Antibody Fv variants against endoribonuclease YbeY

The target is endoribonuclease YbeY from the Parcubacteria group: MSIEIVDLTKSRIDKKYFQKSGEIVLRKLKAVAENEVSLVFIGDARMRALNKKYRGIDKTTDVLSFFYGGDGPRDILGEIVISVPRARKQAKEQSYPLRRELLALFLHGILHLVGYEDETERGYKKMVEKQEEILRSLNF

The starting Fv is: VH: QVQLQESGPGLVKPSETLSLTCTVSGFSISKYLLHWVRQAPGKGLEWLGVIHLNGDADYNTPFTSRLTISVDTSKNQFSLKLSSVTAADTAVYYCAREDGRSLDHWGQGTLVTVSS VL: EIVLTQSPDFQSVTPKEKVTITCRASQSVIRFLHWYQQKPDQSPKLLIKHATILESGIPSRFSGSGSGTDFTLTINSLEAEDAATYYCQQGFFTDVTFGQGTKLEIK

Predicted structure:
Amino acid sequence: MSIEIVDLTKSRIDKKYFQKSGEIVLRKLKAVAENEVSLVFIGDARMRALNKKYRGIDKTTDVLSFFYGGDGPRDILGEIVISVPRARKQAKEQSYPLRRELLALFLHGILHLVGYEDETERGYKKMVEKQEEILRSLNF
Amino acid sequence: QVQLQESGPGLVKPSETLSLTCTVSGFSISKYLLHWVRQAPGKGLEWLGVIHLNGDADYNTPFTSRLTISVDTSKNQFSLKLSSVTAADTAVYYCAREDGRSLDHWGQGTLVTVSS
Amino acid sequence: EIVLTQSPDFQSVTPKEKVTITCRASQSVIRFLHWYQQKPDQSPKLLIKHATILESGIPSRFSGSGSGTDFTLTINSLEAEDAATYYCQQGFFTDVTFGQGTKLEIK
């Protein structure tokens, strides 16, 4: 089980922290041990382009998740793409460290990849409960 | 079964507009990204453009002034119009479906020859 | 714009040999690099998606490896039917690019 991280911003993201945190999260969620997850940090212009391409929405957003199935040996489970500028703004508004906000967005993306959904009221509540549980276990 | 089929005139005169249609079956055209790719004789693959889920298109830079890609969801079709063609536009034209960022299904291709 | 450069452009190969084709991206595409096979007078066929994932129905002698900027397609024990042109492709952001192609011919 591995987390491949690429930072396409000029930010100094602590990749080892997110690699460790992601492995802990995937293990806690009982994800398949040989699956890989990609985590990509980008700016708002690239996020807007991706959101337009894959969701049809010509606006930036904070996180996108791309599910690849992850049912074969050594399959990529999926990819999580986070806008660092958007996360920085959100962190400031909530008085959180940037690292905490990035982790929350990353966790949200992971939950989508493993099958949580937030389109129904019941699904949303389950997702929020699991997200809060995991954030607390990571000392946030 | 997923299928894509290109159709249109095989011969187009210089300076005219090349017009092609791709008819799809076995999937909902509104749920996938759809691409046009061409291949000049003896040459490699050249991406022309894509139509997004919201109906907007993006084009490869050299074609932005001449190329229009559009979709008709009621007919399960999407189309290409390339204006002001020259002999350099002679190619096999393919439509293709994108799933998971790869082009997983391709049409058979249709040769368009630009000649007087 | 992301440029994909394949190597070699052409290779004359003997059946049963191991064949390796490389693709280098001008900037990182992470794992969003795909491989296609095109036989003469046919449309391209997806072989490998996301650098390493074999498409359904593709023989196991085909494999892919790499991430970031350097990618490899390998054919373990080449068969005569593998004579074709091979292309790598990326399309993570808005633009799509193909490598220039690698043609394999049987000796």

The site spans a helical stretch from R46 to R55, strand residues including V6, E36, V40, F67 and E79, and loop residues including L8, Y68 and R74 to I76. Binder residues carry the label VH or VL, and all others belong to the target. Numbering is sequential along each chain.

All structures and effects on binding described here come from computation, not laboratory measurement. Each trial modifies the incumbent, the best design so far. The first incumbent is the starting Fv, which cannot be placed reliably on the target.

Q: How would VL F32H change the interaction with the target?

A: It is predicted to strengthen it greatly. The Fv now takes a defined position, with VL H32 in CDR-L1 resting against Y68 and hydrogen bonding to E79. Histidine probably suits this spot because it keeps a flat ring while offering the carboxylate a donor that phenylalanine lacks. This variant becomes the incumbent.

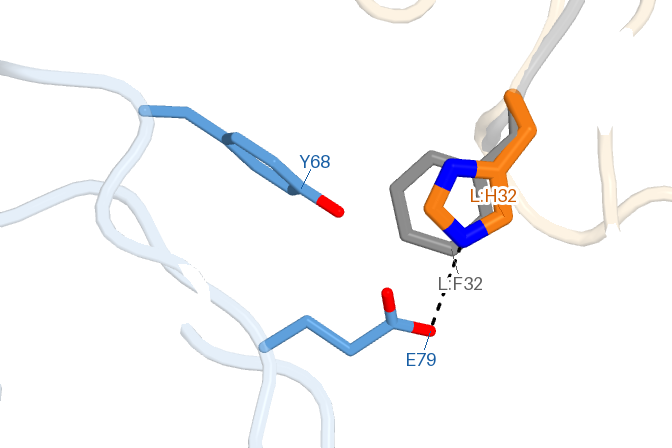
VL F32H is shown near Y68 and E79, with the old side chain gray, the new one orange and target residues blue. Throughout, dashed lines are the polar contacts of just the one model drawn; a bond that most other predictions lack is treated as absent in the text.

Q: How should the variant with VH R101K and VL F93V rank against the incumbent?

A: Far below it in predicted binding. In the incumbent, VH R101 in CDR-H3 lies against Y54, F66 and Y68, while VL F93 in CDR-L3 covers L8, I42, R46 and L50 and makes a backbone hydrogen bond to K53. The variant has no dependable placement. Valine may be too small for that largely nonpolar patch, but the two effects cannot be separated. Neither substitution is kept.

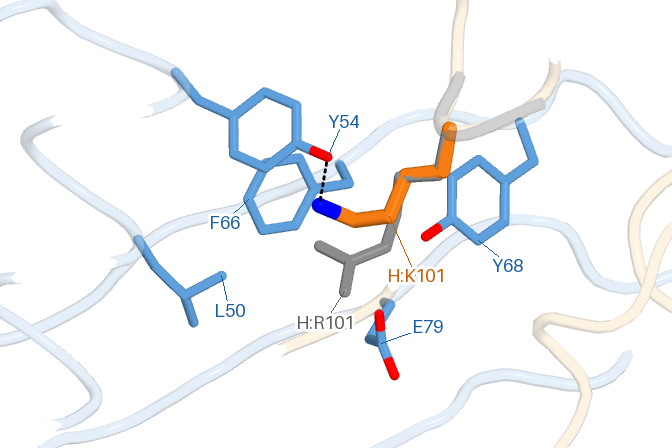
VH R101K is shown with target L50, Y54, F66, Y68 and E79.

Q: With VH H52Q and VL H32K, does the Fv bind more tightly or more loosely than the incumbent?

A: More loosely, by prediction. VH position 52 in CDR-H2 shifts its contact from K53 to K52. VL K32 forms a salt bridge with E79 but lacks the histidine's packing against Y68. Losing either ring could outweigh the new charge pair. The incumbent stays.

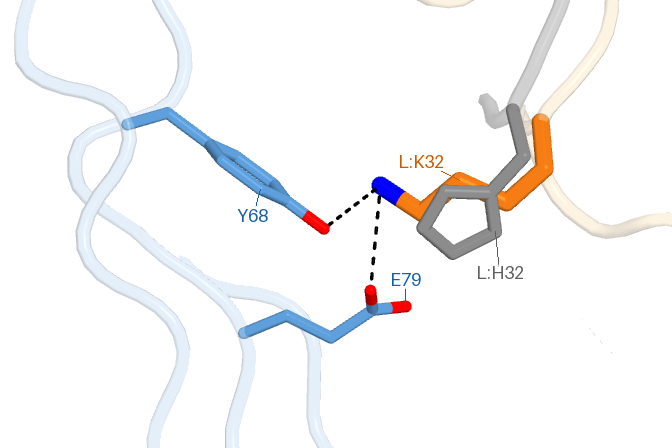
VL H32K is shown with target Y68 and E79.

Q: What would VH L33F do to the interaction?

A: It is expected to weaken it sharply. VH L33 in CDR-H1 sits against K53 and Y54, and with phenylalanine there the complex becomes uncertain. A larger, rigid ring plausibly cannot fit so close to the helix. Leucine is retained.

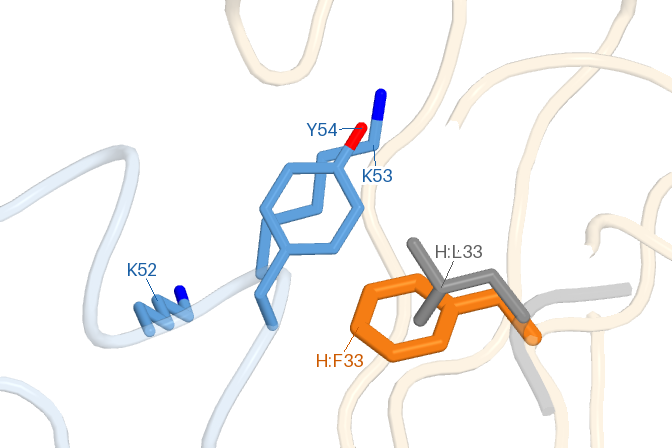
VH L33F is shown with target K52, K53 and Y54.

Q: Where does the variant with VH R101G and VL G91Q rank?

A: Far above the incumbent in modelled binding. VH G101 gives up the arginine's packing on Y54, F66 and Y68 and only grazes Y54. In CDR-L3, VL Q91 hydrogen bonds to K53, which the glycine hardly reached. VL R31 gains a hydrogen bond to the R74 backbone, and both it and VL H50 now meet I76, while VL H32 leaves Y68 and VL I53 leaves L77. Removing bulk from one loop and adding a polar group to another may let the Fv settle differently, though neither change can be credited alone. Both are carried forward.

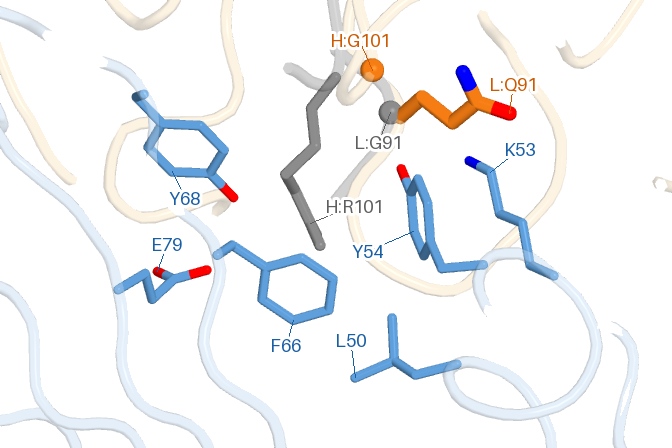
VH R101G and VL G91Q are shown with target L50, K53, Y54, F66, Y68 and E79.

Q: Do VH L33Y and VH N54L together make binding tighter or looser?

A: Much looser, as computed. The incumbent's VH L33 contacts K53 and Y54, and its VH N54 in CDR-H2 contacts G56, but the variant finds no reliable position. Crowding by tyrosine would agree with the VH L33F result, although the second substitution may contribute. Both are dropped.

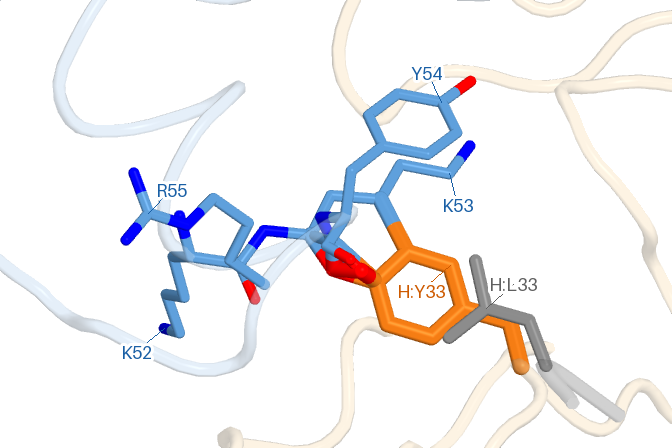
VH L33Y is shown with target K52, K53, Y54 and R55.

Q: How would VL T52Q alter the interaction?

A: It would greatly weaken the predicted interaction. VL T52 in CDR-L2 hydrogen bonds to D75, whereas glutamine bonds to the R74 backbone. VL R31 loses its own bond to that backbone, VL H50 loses I76, and VH L33 loses Y54. The longer side chain seems to displace a neighbor and disturb the wider fit. Threonine stays.

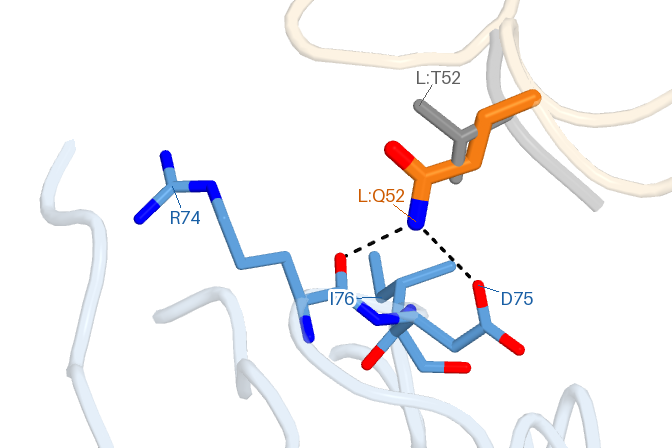
VL T52Q is shown with target R74, D75 and I76.

Q: How does the variant with VH L33Y and VL R31P compare with the incumbent?

A: Its predicted binding ranks far lower. VL R31 in CDR-L1 ordinarily forms salt bridges with E4 and E36, bonds to the R74 backbone and leans on I76. Proline has neither the charge nor the reach for this, and no convincing complex emerges. However, an aromatic replacement for VH L33, beside K53 and Y54, could explain the result by itself. The incumbent is unchanged.

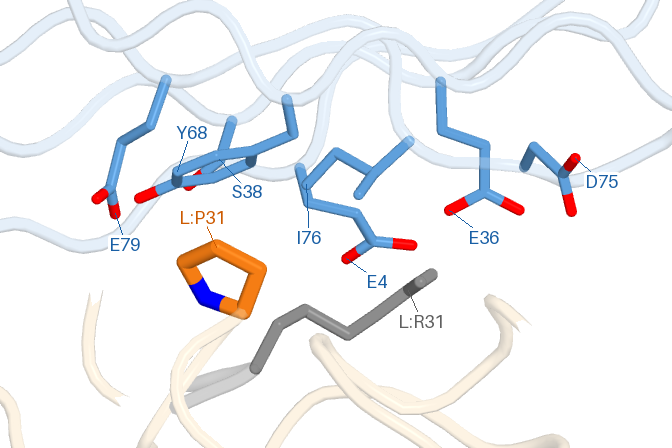
VL R31P is shown with target residues including E4, E36 and I76.

Q: Does the VH G100N variant hold the target more tightly or more loosely?

A: More tightly, according to the prediction. VH G100 in CDR-H3 only brushes Y54 and Y68, but asparagine packs against Y68 and hydrogen bonds to the F67 backbone. VH L53 also gains packing with R55, and VH E98 with Y54. A short amide appears to fill unused space while satisfying an exposed backbone group. This variant becomes the incumbent.

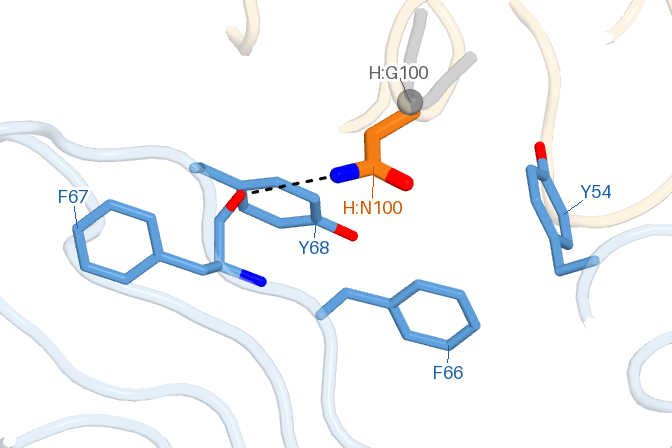
VH G100N is shown with target Y54, F66, F67 and Y68.

Q: What effect would VH E98Q have on the interaction?

A: It is predicted to weaken it severely. VH E98 in CDR-H3 forms a salt bridge with K53 and both hydrogen bonds to and packs against Y54. Glutamine keeps only a faint touch on Y54, while VH L33 loses Y54 and VL Q91 loses its bond to K53. Since the two side chains are similar in size, the missing charge is the likely cause. Glutamate is retained.

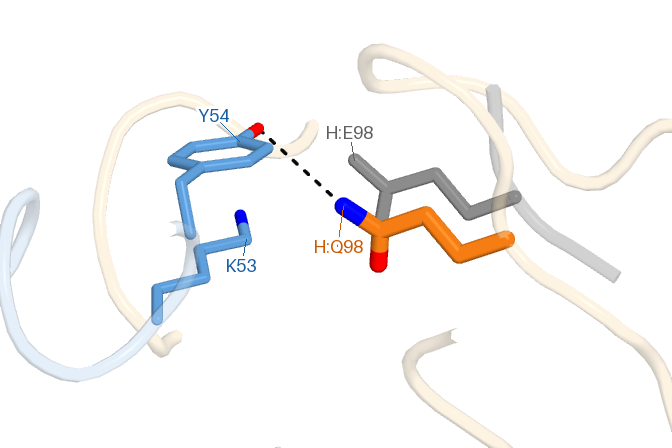
VH E98Q is shown with target K53 and Y54.

Q: Where should VL I53F be placed relative to the incumbent?

A: Far below it in computed binding. VL I53 in CDR-L2 nestles against G70, D75 and I76, whereas phenylalanine merely skims D75. VL Q91 gains packing with K53, but VH L53 loses R55 and VH D56 loses its packing and salt bridge with K52. The ring may fit the target loop poorly and tilt the Fv. It is not adopted.

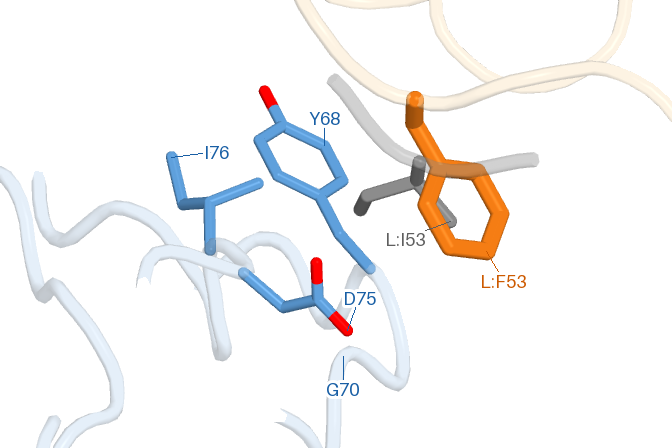
VL I53F is shown with target Y68, G70, D75 and I76.

Q: Is binding tighter or looser with VL I30N?

A: It is expected to be looser. VL I30 in CDR-L1 lies on V6 and V40, while asparagine scarcely reaches V6. A polar amide is presumably a poor partner for two valines. Isoleucine stays.

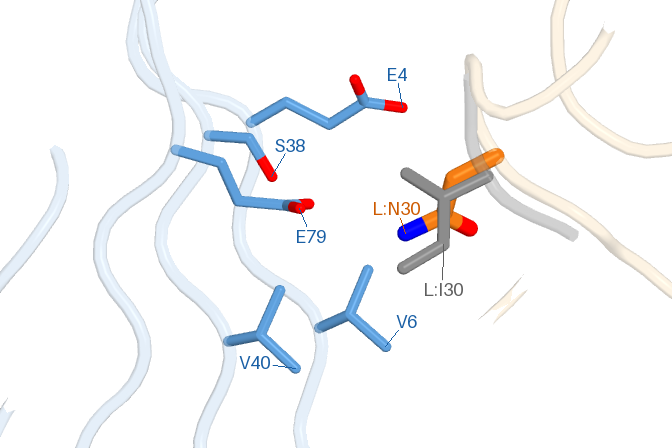
VL I30N is shown with target E4, V6, S38, V40 and E79.

Q: How would VH E98D change the interaction?

A: The prediction suggests little or no change. Aspartate gives up the glutamate's bonds to K53 and Y54 and makes no consistent target contact, while VH N54 gains packing with K52 and VL R31 a salt bridge with E4. Direct contacts at VH position 98 do not explain why aspartate is tolerated and glutamine is not. Negative charge near K53 may suffice, or the gains elsewhere may compensate. The incumbent keeps its place.

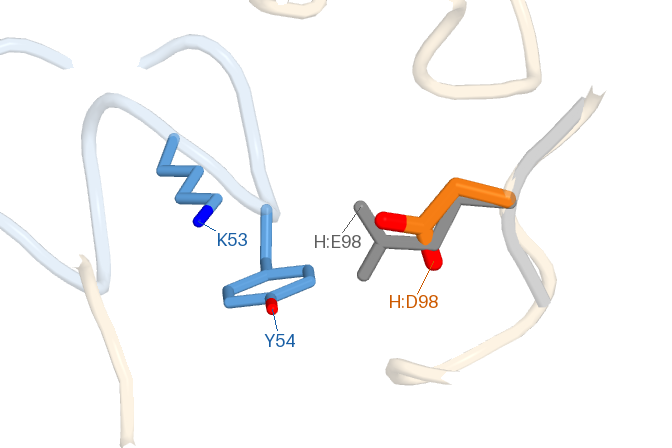
VH E98D is shown with target K53 and Y54.

Q: How should the variant with VH L33W and VL F93M be ranked?

A: Far below the incumbent in predicted binding. Beforehand, VH L33 contacts K53 and Y54, and VL F93 rests on R46 and L50 with a backbone hydrogen bond to K53. Afterward the Fv cannot be positioned with confidence. Tryptophan fits the pattern of oversized rings at VH position 33, leaving the effect of methionine unresolved. Neither is kept.

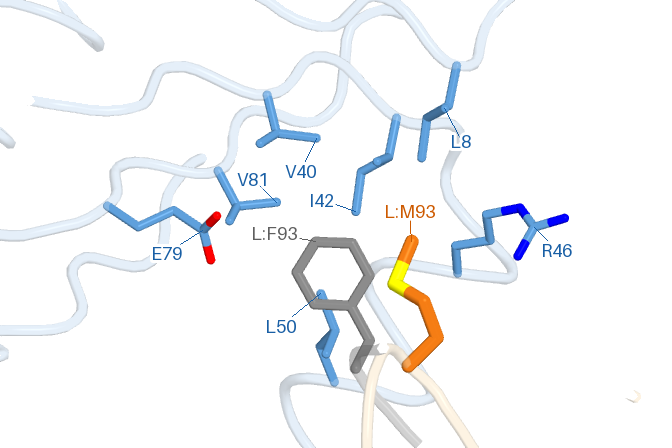
VL F93M is shown with target residues including L8, I42, R46 and L50.

The best design overall carries VH G100N, VH R101G, VL F32H and VL G91Q, and its predicted binding ranks far above that of the start, with a confidently modelled interface.

Its sequence is: VH: QVQLQESGPGLVKPSETLSLTCTVSGFSISKYLLHWVRQAPGKGLEWLGVIHLNGDADYNTPFTSRLTISVDTSKNQFSLKLSSVTAADTAVYYCAREDNGSLDHWGQGTLVTVSS VL: EIVLTQSPDFQSVTPKEKVTITCRASQSVIRHLHWYQQKPDQSPKLLIKHATILESGIPSRFSGSGSGTDFTLTINSLEAEDAATYYCQQQFFTDVTFGQGTKLEIK

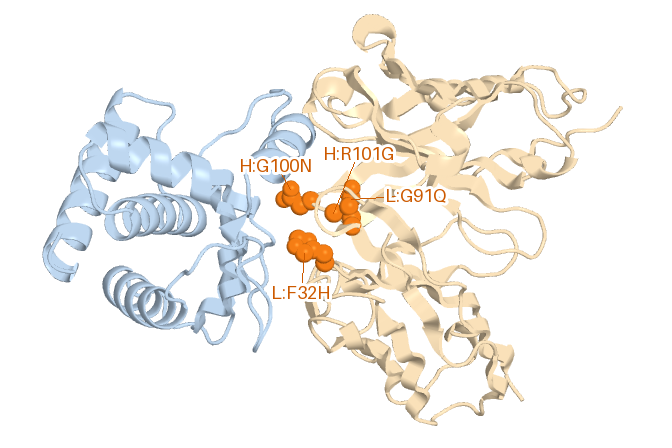
The whole final complex is shown with the target pale blue, the binder pale orange and side chains that differ from the start as orange spheres.

Along the target helix, the predictions favor surrounding K53 and Y54 with leucine at VH 33, an acidic residue at VH 98, and glutamine at VL 91 paired with glycine at VH 101. VH D56 and VL F93 extend this contact to K52, R46 and L50, though neither is tested alone. Elsewhere they favor compact hydrogen-bonding side chains: histidine at VL 32 for E79, asparagine at VH 100 for the F67 backbone, and threonine at VL 52 for D75. Isoleucines at VL 30 and VL 53 supply nonpolar packing, while VL R31 links E36 with R74 and I76.

The predictions disfavor aromatic rings at VH 33, phenylalanine at VL 53, a neutral amide at VH 98, a longer side chain at VL 52 and a polar one at VL 30. A new hydrogen bond or salt bridge is best judged together with the contacts it displaces.